# Substitutions in an antibody Fv against an anti-sigma factor antagonist

The target, an anti-sigma factor antagonist from Acanthopleuribacteraceae: MTVKCDTLDNLTVIRVAGRLDSVTCSELEDKTLRTIGAGQHNLILDLSEVPFISSAGLRVILIATKKVHGQGKLVLCGLKAQVREIIEMAGFHNIIKVYDDLEGAKAVFG

The starting Fv: VH: EVQLLESGGDLIQPGGSLRLSCAASGVFDDDYGMSWVRQAPGKGLEWVSIIWDEEIILYADSVKGRFTISRDNSKNTLYLQMHSLRAEDTAVYYCAREDPKGAFDVWGKGTTVTVSS VL: DIVMTQSPSFLSASVGDRVTITCRASQGIGRELAWYQQKPGKAPKLLIQAASSLESGVPSRFSGSGSGTEFTLTISSLQPEDFATYYCQQDFNLKRTFGQGTKVEIK

Predicted structure:
Amino acid sequence: MTVKCDTLDNLTVIRVAGRLDSVTCSELEDKTLRTIGAGQHNLILDLSEVPFISSAGLRVILIATKKVHGQGKLVLCGLKAQVREIIEMAGFHNIIKVYDDLEGAKAVFG
Amino acid sequence: EVQLLESGGDLIQPGGSLRLSCAASGVFDDDYGMSWVRQAPGKGLEWVSIIWDEEIILYADSVKGRFTISRDNSKNTLYLQMHSLRAEDTAVYYCAREDPKGAFDVWGKGTTVTVSS
Amino acid sequence: DIVMTQSPSFLSASVGDRVTITCRASQGIGRELAWYQQKPGKAPKLLIQAASSLESGVPSRFSGSGSGTEFTLTISSLQPEDFATYYCQQDFNLKRTFGQGTKVEIK
Repeated sequence: MTVKCDTLDNLTVIRVAGRLDSVTCSELEDKTLRTIGAGQHNLILDLSEVPFISSAGLRVILIATKKVHGQGKLVLCGLKAQVREIIEMAGFHNIIKVYDDLEGAKAVFG
Repeated sequence: EVQLLESGGDLIQPGGSLRLSCAASGVFDDDYGMSWVRQAPGKGLEWVSIIWDEEIILYADSVKGRFTISRDNSKNTLYLQMHSLRAEDTAVYYCAREDPKGAFDVWGKGTTVTVSS
Repeated sequence: DIVMTQSPSFLSASVGDRVTITCRASQGIGRELAWYQQKPGKAPKLLIQAASSLESGVPSRFSGSGSGTEFTLTISSLQPEDFATYYCQQDFNLKRTFGQGTKVEIK
């Protein structure tokens, strides 16, 4: 799994590639917490190269979403079918906005 | 250092209703998923439900539509509201906390529900 | 639902024996598997998560391995306190399911 961050102004795009599961989720957790701790509260998680997510991965996303609440927001984009199904099954899309692609997600901050 | 304690188990007739409670002895962090897991006499473990947030909830198919999970963070309490109880709902009901990797690392001692005429 | 099948259902062993318990999933679950120990009248205790990660305080004689559809819990040298029922549990699609359990009894 790889995690890449690009910050422009007050928006940070975090691109994830590979599985987000109980074995790999700590890298994303560290990156999101450091980004928020550095004062970045507007986040896009680009999951377009993520083929699978477990409850461990969802927890990382949920924690980051709660930490930016009131100061900014976290959104998701590019969900593959299996990942979208998992997120929707549990109802995560009710509190985290999901966009089809990165351009749609960026427009929300613009 | 979180300890969980279930209560509300009772003997009840089929079709009845019952509310179980699970009190946490530490801060009830809403970042953790909280779950109910049951065990019928002499049987294995069966997951019942989990809540991460008021809008992020899952149920086992066997209880969906009959049971409602909820939590009150101001009281550090998890609830299971059970309706339309059946004999097959007879079990010890455990409250359990999800850890960061998705396993259940903290368990209560259980409360016994018996559904019998 | 993902069906978890444990083998064997019962195991008779002596102190000092090497014990192996197998858990099979009805579909691939990656490494999203936990093992629990339960003694009579007690709540389950988490031993291993993520297929092979040993929980703090769990003796090193316990180990887990596997991925995909087949997983193993091994006790390298059985101790008196290890006579219990063991359960595997998956969290692949958030709807947890447990294996039926393996009771380890004294020979």

The target site combines a hydrophobic patch (L58, I86, M89, A90, F92, I95), polar residues (D21, S22, S54, S55) and the basic R59 and K66. Numbering is sequential along each chain. Binder residues are marked heavy-chain or light-chain, and unmarked residues are the target's. Every structure and binding outcome here is computed, and none is measured.

## Round 1

Q: Do heavy-chain D99E and P100V together weaken or strengthen the starting design's predicted grip?

A: They weaken it and are dropped. In CDR-H3, valine keeps proline's contact with R59, while glutamate loses aspartate's faint one. Neither substitution can be blamed alone.

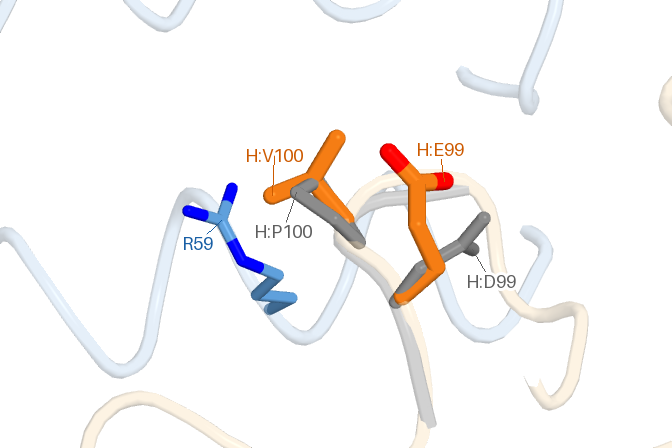
Heavy-chain D99E and P100V near R59, with old side chains gray, new ones orange and the target blue. Only one of the repeated predictions is pictured each time, with dashes for its possible hydrogen bonds; the text follows the consensus of the predictions, so the two can differ.

## Round 2

Q: True or false: with light-chain L94S, predicted binding falls below the current lead's.

A: True, far below. This CDR-L3 leucine rests against S55, L58 and I86, and with serine the complex cannot be placed reliably. A small polar group probably covers the hydrophobic patch poorly.

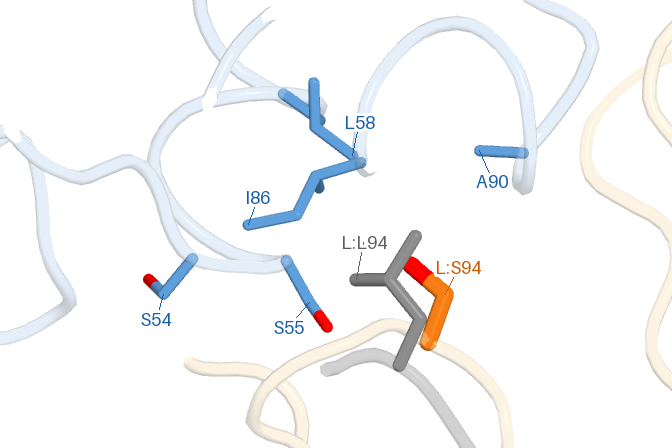
Light-chain L94S with target S55, L58 and I86.

## Round 3

Q: Would heavy-chain P100I be worth keeping?

A: No, predicted binding declines sharply. Isoleucine still meets R59, but heavy-chain D30 loses its salt bridge to K66, and heavy-chain I57 its backbone hydrogen bond to A90. Like valine, isoleucine branches next to the backbone, which may distort CDR-H3.

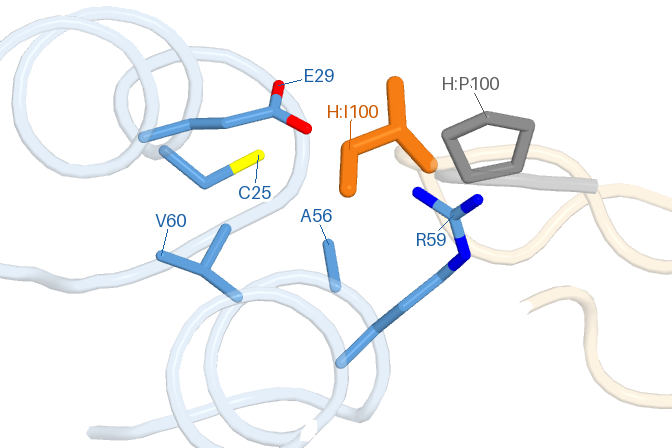
Heavy-chain P100I with target E29, A56 and R59.

## Round 4

Q: What is your best estimate: does light-chain E32D strengthen, weaken or preserve binding?

A: It greatly weakens it, by this prediction. The CDR-L1 glutamate hydrogen-bonds to the side chain and backbone of S22 and lies against F52 and S54. Aspartate bonds to S55 instead, and some heavy-chain contacts vanish. The charge is unchanged, so reach is probably what matters.

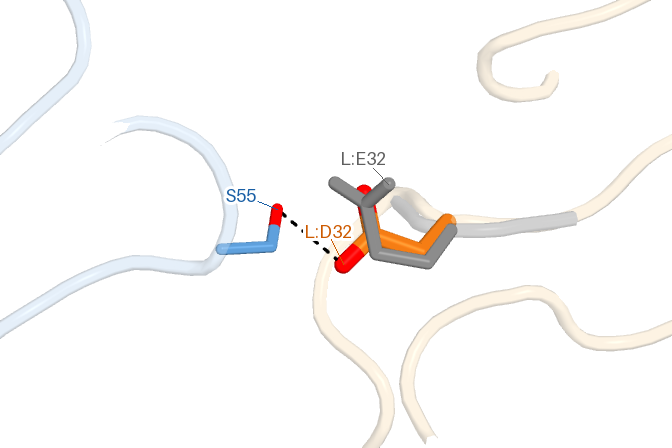
Light-chain E32D with target S55, the old binder overlaid on the new pose.

## Round 5

Q: Do heavy-chain L58M and light-chain L94F loosen or tighten the modelled grip?

A: They loosen it greatly. In CDR-H2, methionine gives up leucine's packing against M89 and A90. The phenylalanine retains S55 and L58 but trades I86 for A90. Both replacements are hydrophobic, which suggests a problem of shape at either or both positions.

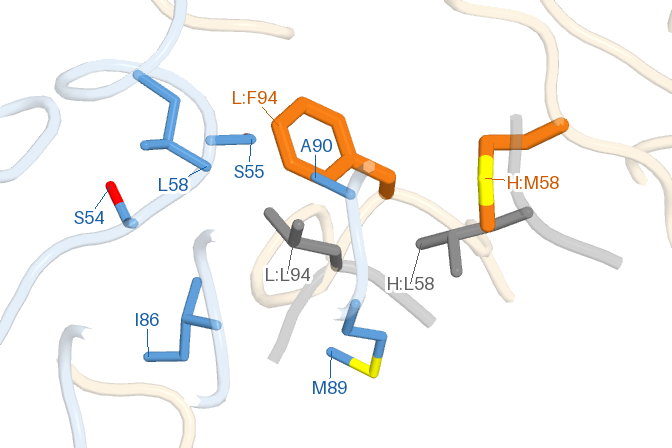
Heavy-chain L58M and light-chain L94F with target S55, L58, I86, M89 and A90.

## Round 6

Q: True or false: with heavy-chain L58Q, the Fv is expected to bind less well than the current lead.

A: False; it is predicted to bind better and becomes the current lead. Glutamine exchanges packing against M89 and A90 for a hydrogen bond to the M89 backbone, which neither leucine nor methionine can offer. Heavy-chain W52 also settles against S55, L58 and R59. These gains apparently outweigh heavy-chain D30 letting go of K66.

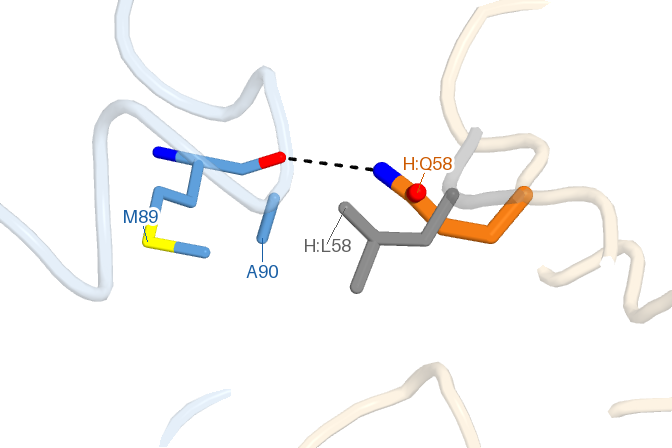
Heavy-chain L58Q with target M89 and A90.

## Round 7

Q: If heavy-chain Y32H were adopted, would it be worth keeping?

A: Not especially; predicted binding barely changes, so the lead stands. Either CDR-H1 ring only grazes R59. Heavy-chain D30 regains its salt bridge to K66, without evident benefit.

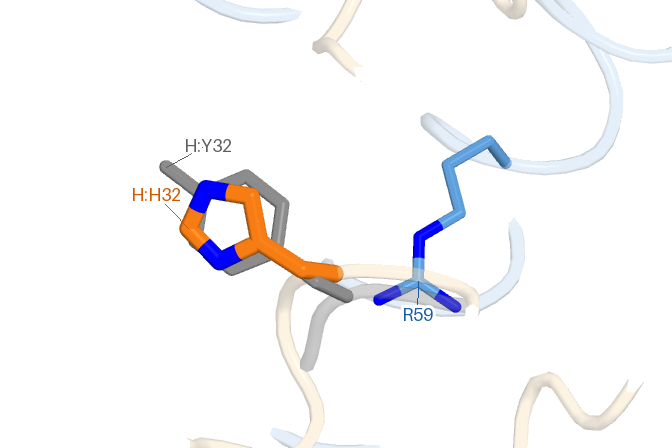
Heavy-chain Y32H with target R59.

## Round 8

Q: Would you estimate that heavy-chain E55L strengthens, weakens or preserves binding?

A: It preserves it, by this prediction, and glutamate stays. Both CDR-H2 side chains lean on I95, suggesting that this contact needs only a few carbons, whatever the charge.

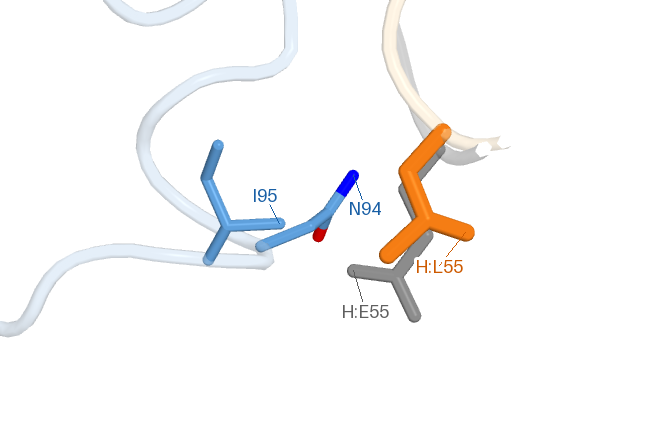
Heavy-chain E55L with target N94 and I95.

## Round 9

Q: Do light-chain F92R and L94D weaken or strengthen the predicted grip?

A: They weaken it severely, leaving no trustworthy binding arrangement. In the lead, the CDR-L3 phenylalanine nestles against F52, S54 and I86 and shares a backbone hydrogen bond with S55, while the leucine brushes S55, L58 and A90. Burying charges on this largely nonpolar surface is probably costly, though neither substitution is isolated.

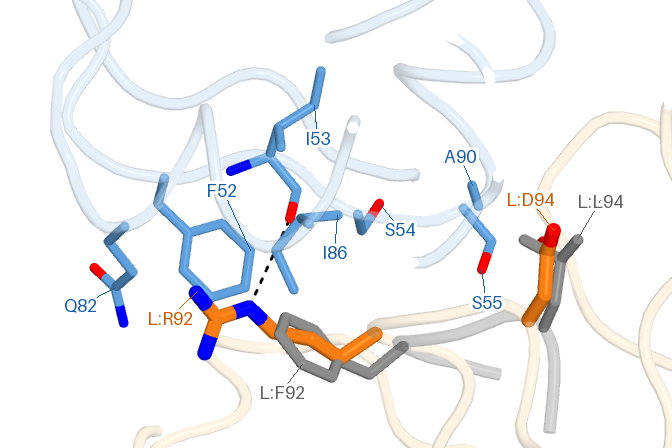
Light-chain F92R and L94D with target F52, S54, S55, I86 and A90.

## Round 10

Q: True or false: heavy-chain G33A leaves predicted binding poorer than the current lead's.

A: True, so glycine stays. This CDR-H1 residue skims R59, whereas alanine holds no lasting target contact. The contacts explain little, but the loop may need glycine's small size or backbone freedom.

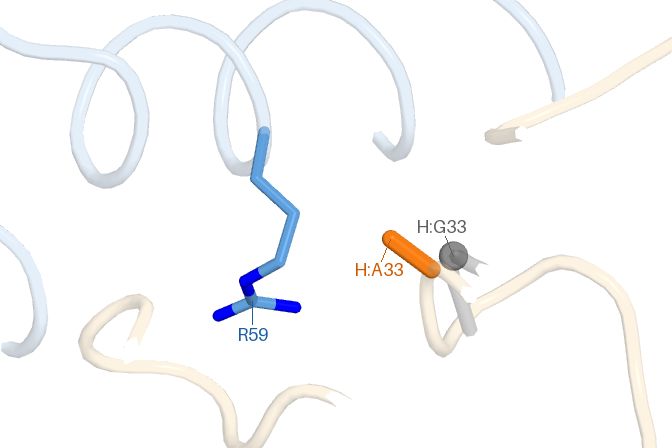
Heavy-chain G33A with target R59.

## Round 11

Q: Would heavy-chain P100K and light-chain N93L be worth keeping together?

A: Yes, predicted binding improves, and both join the lead. Where proline only grazes A56 and R59, lysine forms a salt bridge with E29. In CDR-L3, leucine replaces asparagine's faint touch on S55 with hydrophobic packing against M89. Either change could be responsible.

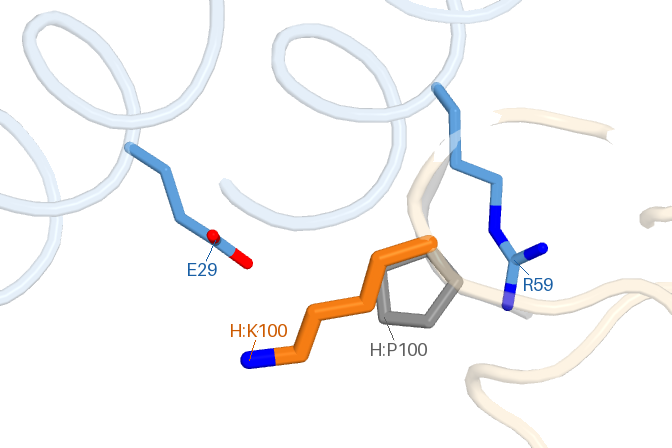
Heavy-chain P100K with target E29 and R59.

## Round 12

Q: By your estimate, does heavy-chain K100S strengthen, weaken or preserve binding?

A: It preserves it, as modelled, and lysine stays. Serine loses the E29 salt bridge and just brushes R59, so that bridge looks dispensable. The previous gain may instead come from light-chain L93 or from replacing proline with an unbranched residue.

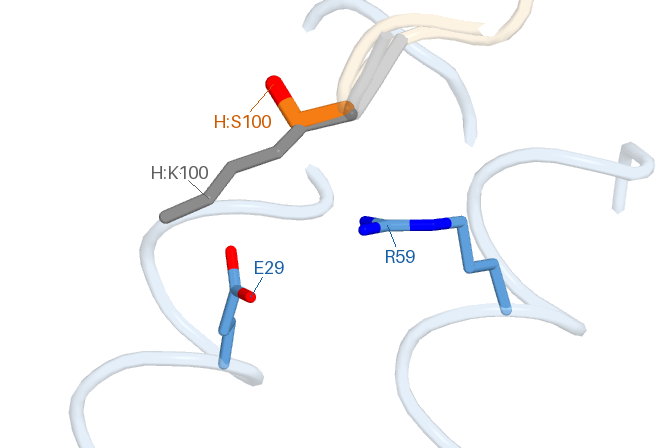
Heavy-chain K100S with target E29 and R59.

## Round 13

Q: Does light-chain R31K weaken or strengthen the grip?

A: Neither; the predicted grip is essentially unchanged, and arginine stays. In CDR-L1, lysine keeps the contact with V23 but loses the salt bridge to D21. That charge pair seems to add little, perhaps because water competes for it.

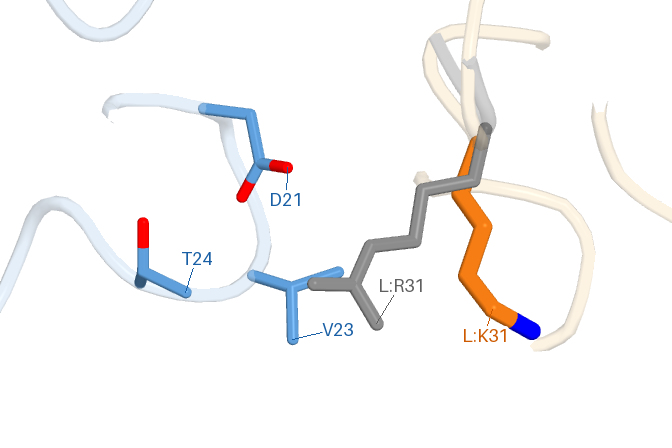
Light-chain R31K with target D21, V23 and T24.

## Round 14

Q: True or false: with heavy-chain G33P, the Fv no longer binds as well as the current lead.

A: True, it is predicted to bind far less well. Proline presses on R59 more than glycine does, but hydrogen bonds disappear from heavy-chain D31 to R59, heavy-chain Q58 to M89 and light-chain E32 to S54. As with alanine, added bulk or a restricted backbone may be the cause.

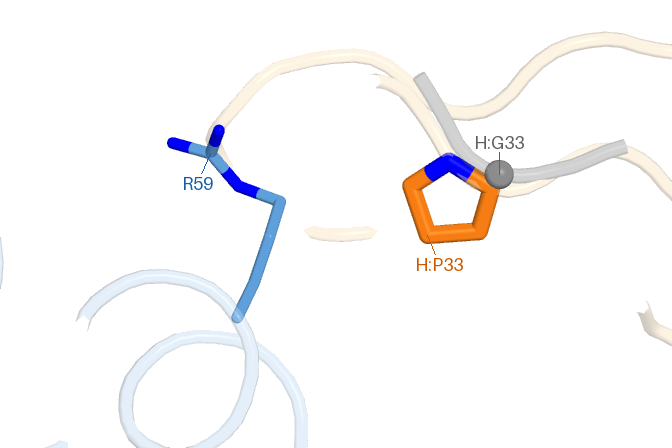
Heavy-chain G33P with target R59.

## Round 15

Q: If light-chain D91T were adopted, would it be worth keeping?

A: Yes, predicted binding improves, and it joins the lead. This CDR-L3 position keeps its backbone hydrogen bond to S55, and light-chain E32 gains contact with D21. Removing a negative charge from the interface may help, but the contacts do not settle the reason.

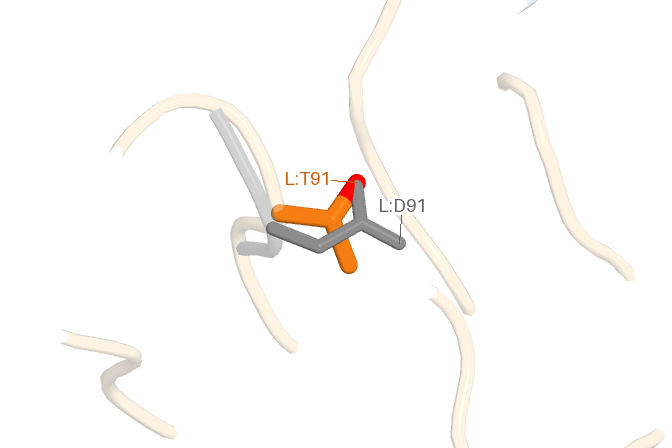
Light-chain D91T, with no target residue near enough to draw.

## The resulting design

The best design carries heavy-chain L58Q and P100K with light-chain D91T and N93L, and is predicted to bind far better than the start.

Its sequence: VH: EVQLLESGGDLIQPGGSLRLSCAASGVFDDDYGMSWVRQAPGKGLEWVSIIWDEEIIQYADSVKGRFTISRDNSKNTLYLQMHSLRAEDTAVYYCAREDKKGAFDVWGKGTTVTVSS VL: DIVMTQSPSFLSASVGDRVTITCRASQGIGRELAWYQQKPGKAPKLLIQAASSLESGVPSRFSGSGSGTEFTLTISSLQPEDFATYYCQQTFLLKRTFGQGTKVEIK

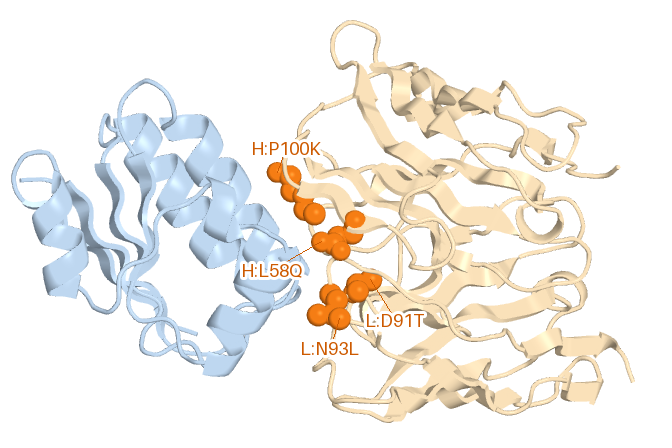
The final complex, with the target pale blue, the binder pale orange and substituted side chains as orange spheres.

## What this target wants

The predictions favor hydrophobic side chains over the nonpolar surface. Heavy-chain W52 and I56 together cover L58, L62, F92 and I95, while light-chain F92, L93 and L94 cover F52, I86, M89 and A90. They also favor hydrogen-bonding side chains with enough reach, namely heavy-chain Q58 for the M89 backbone and light-chain E32 for S22 and S54. Neutral threonine is preferred to aspartate at light-chain 91, and glycine suits heavy-chain 33.

Heavy-chain 32 and 55 tolerate the replacements tried, and the salt bridges to D21 and E29 appear optional. The predictions argue against shortening light-chain E32, making light-chain 94 small and polar, charging light-chain 92 and 94 together, enlarging heavy-chain G33, or placing a beta-branched residue such as isoleucine at heavy-chain 100.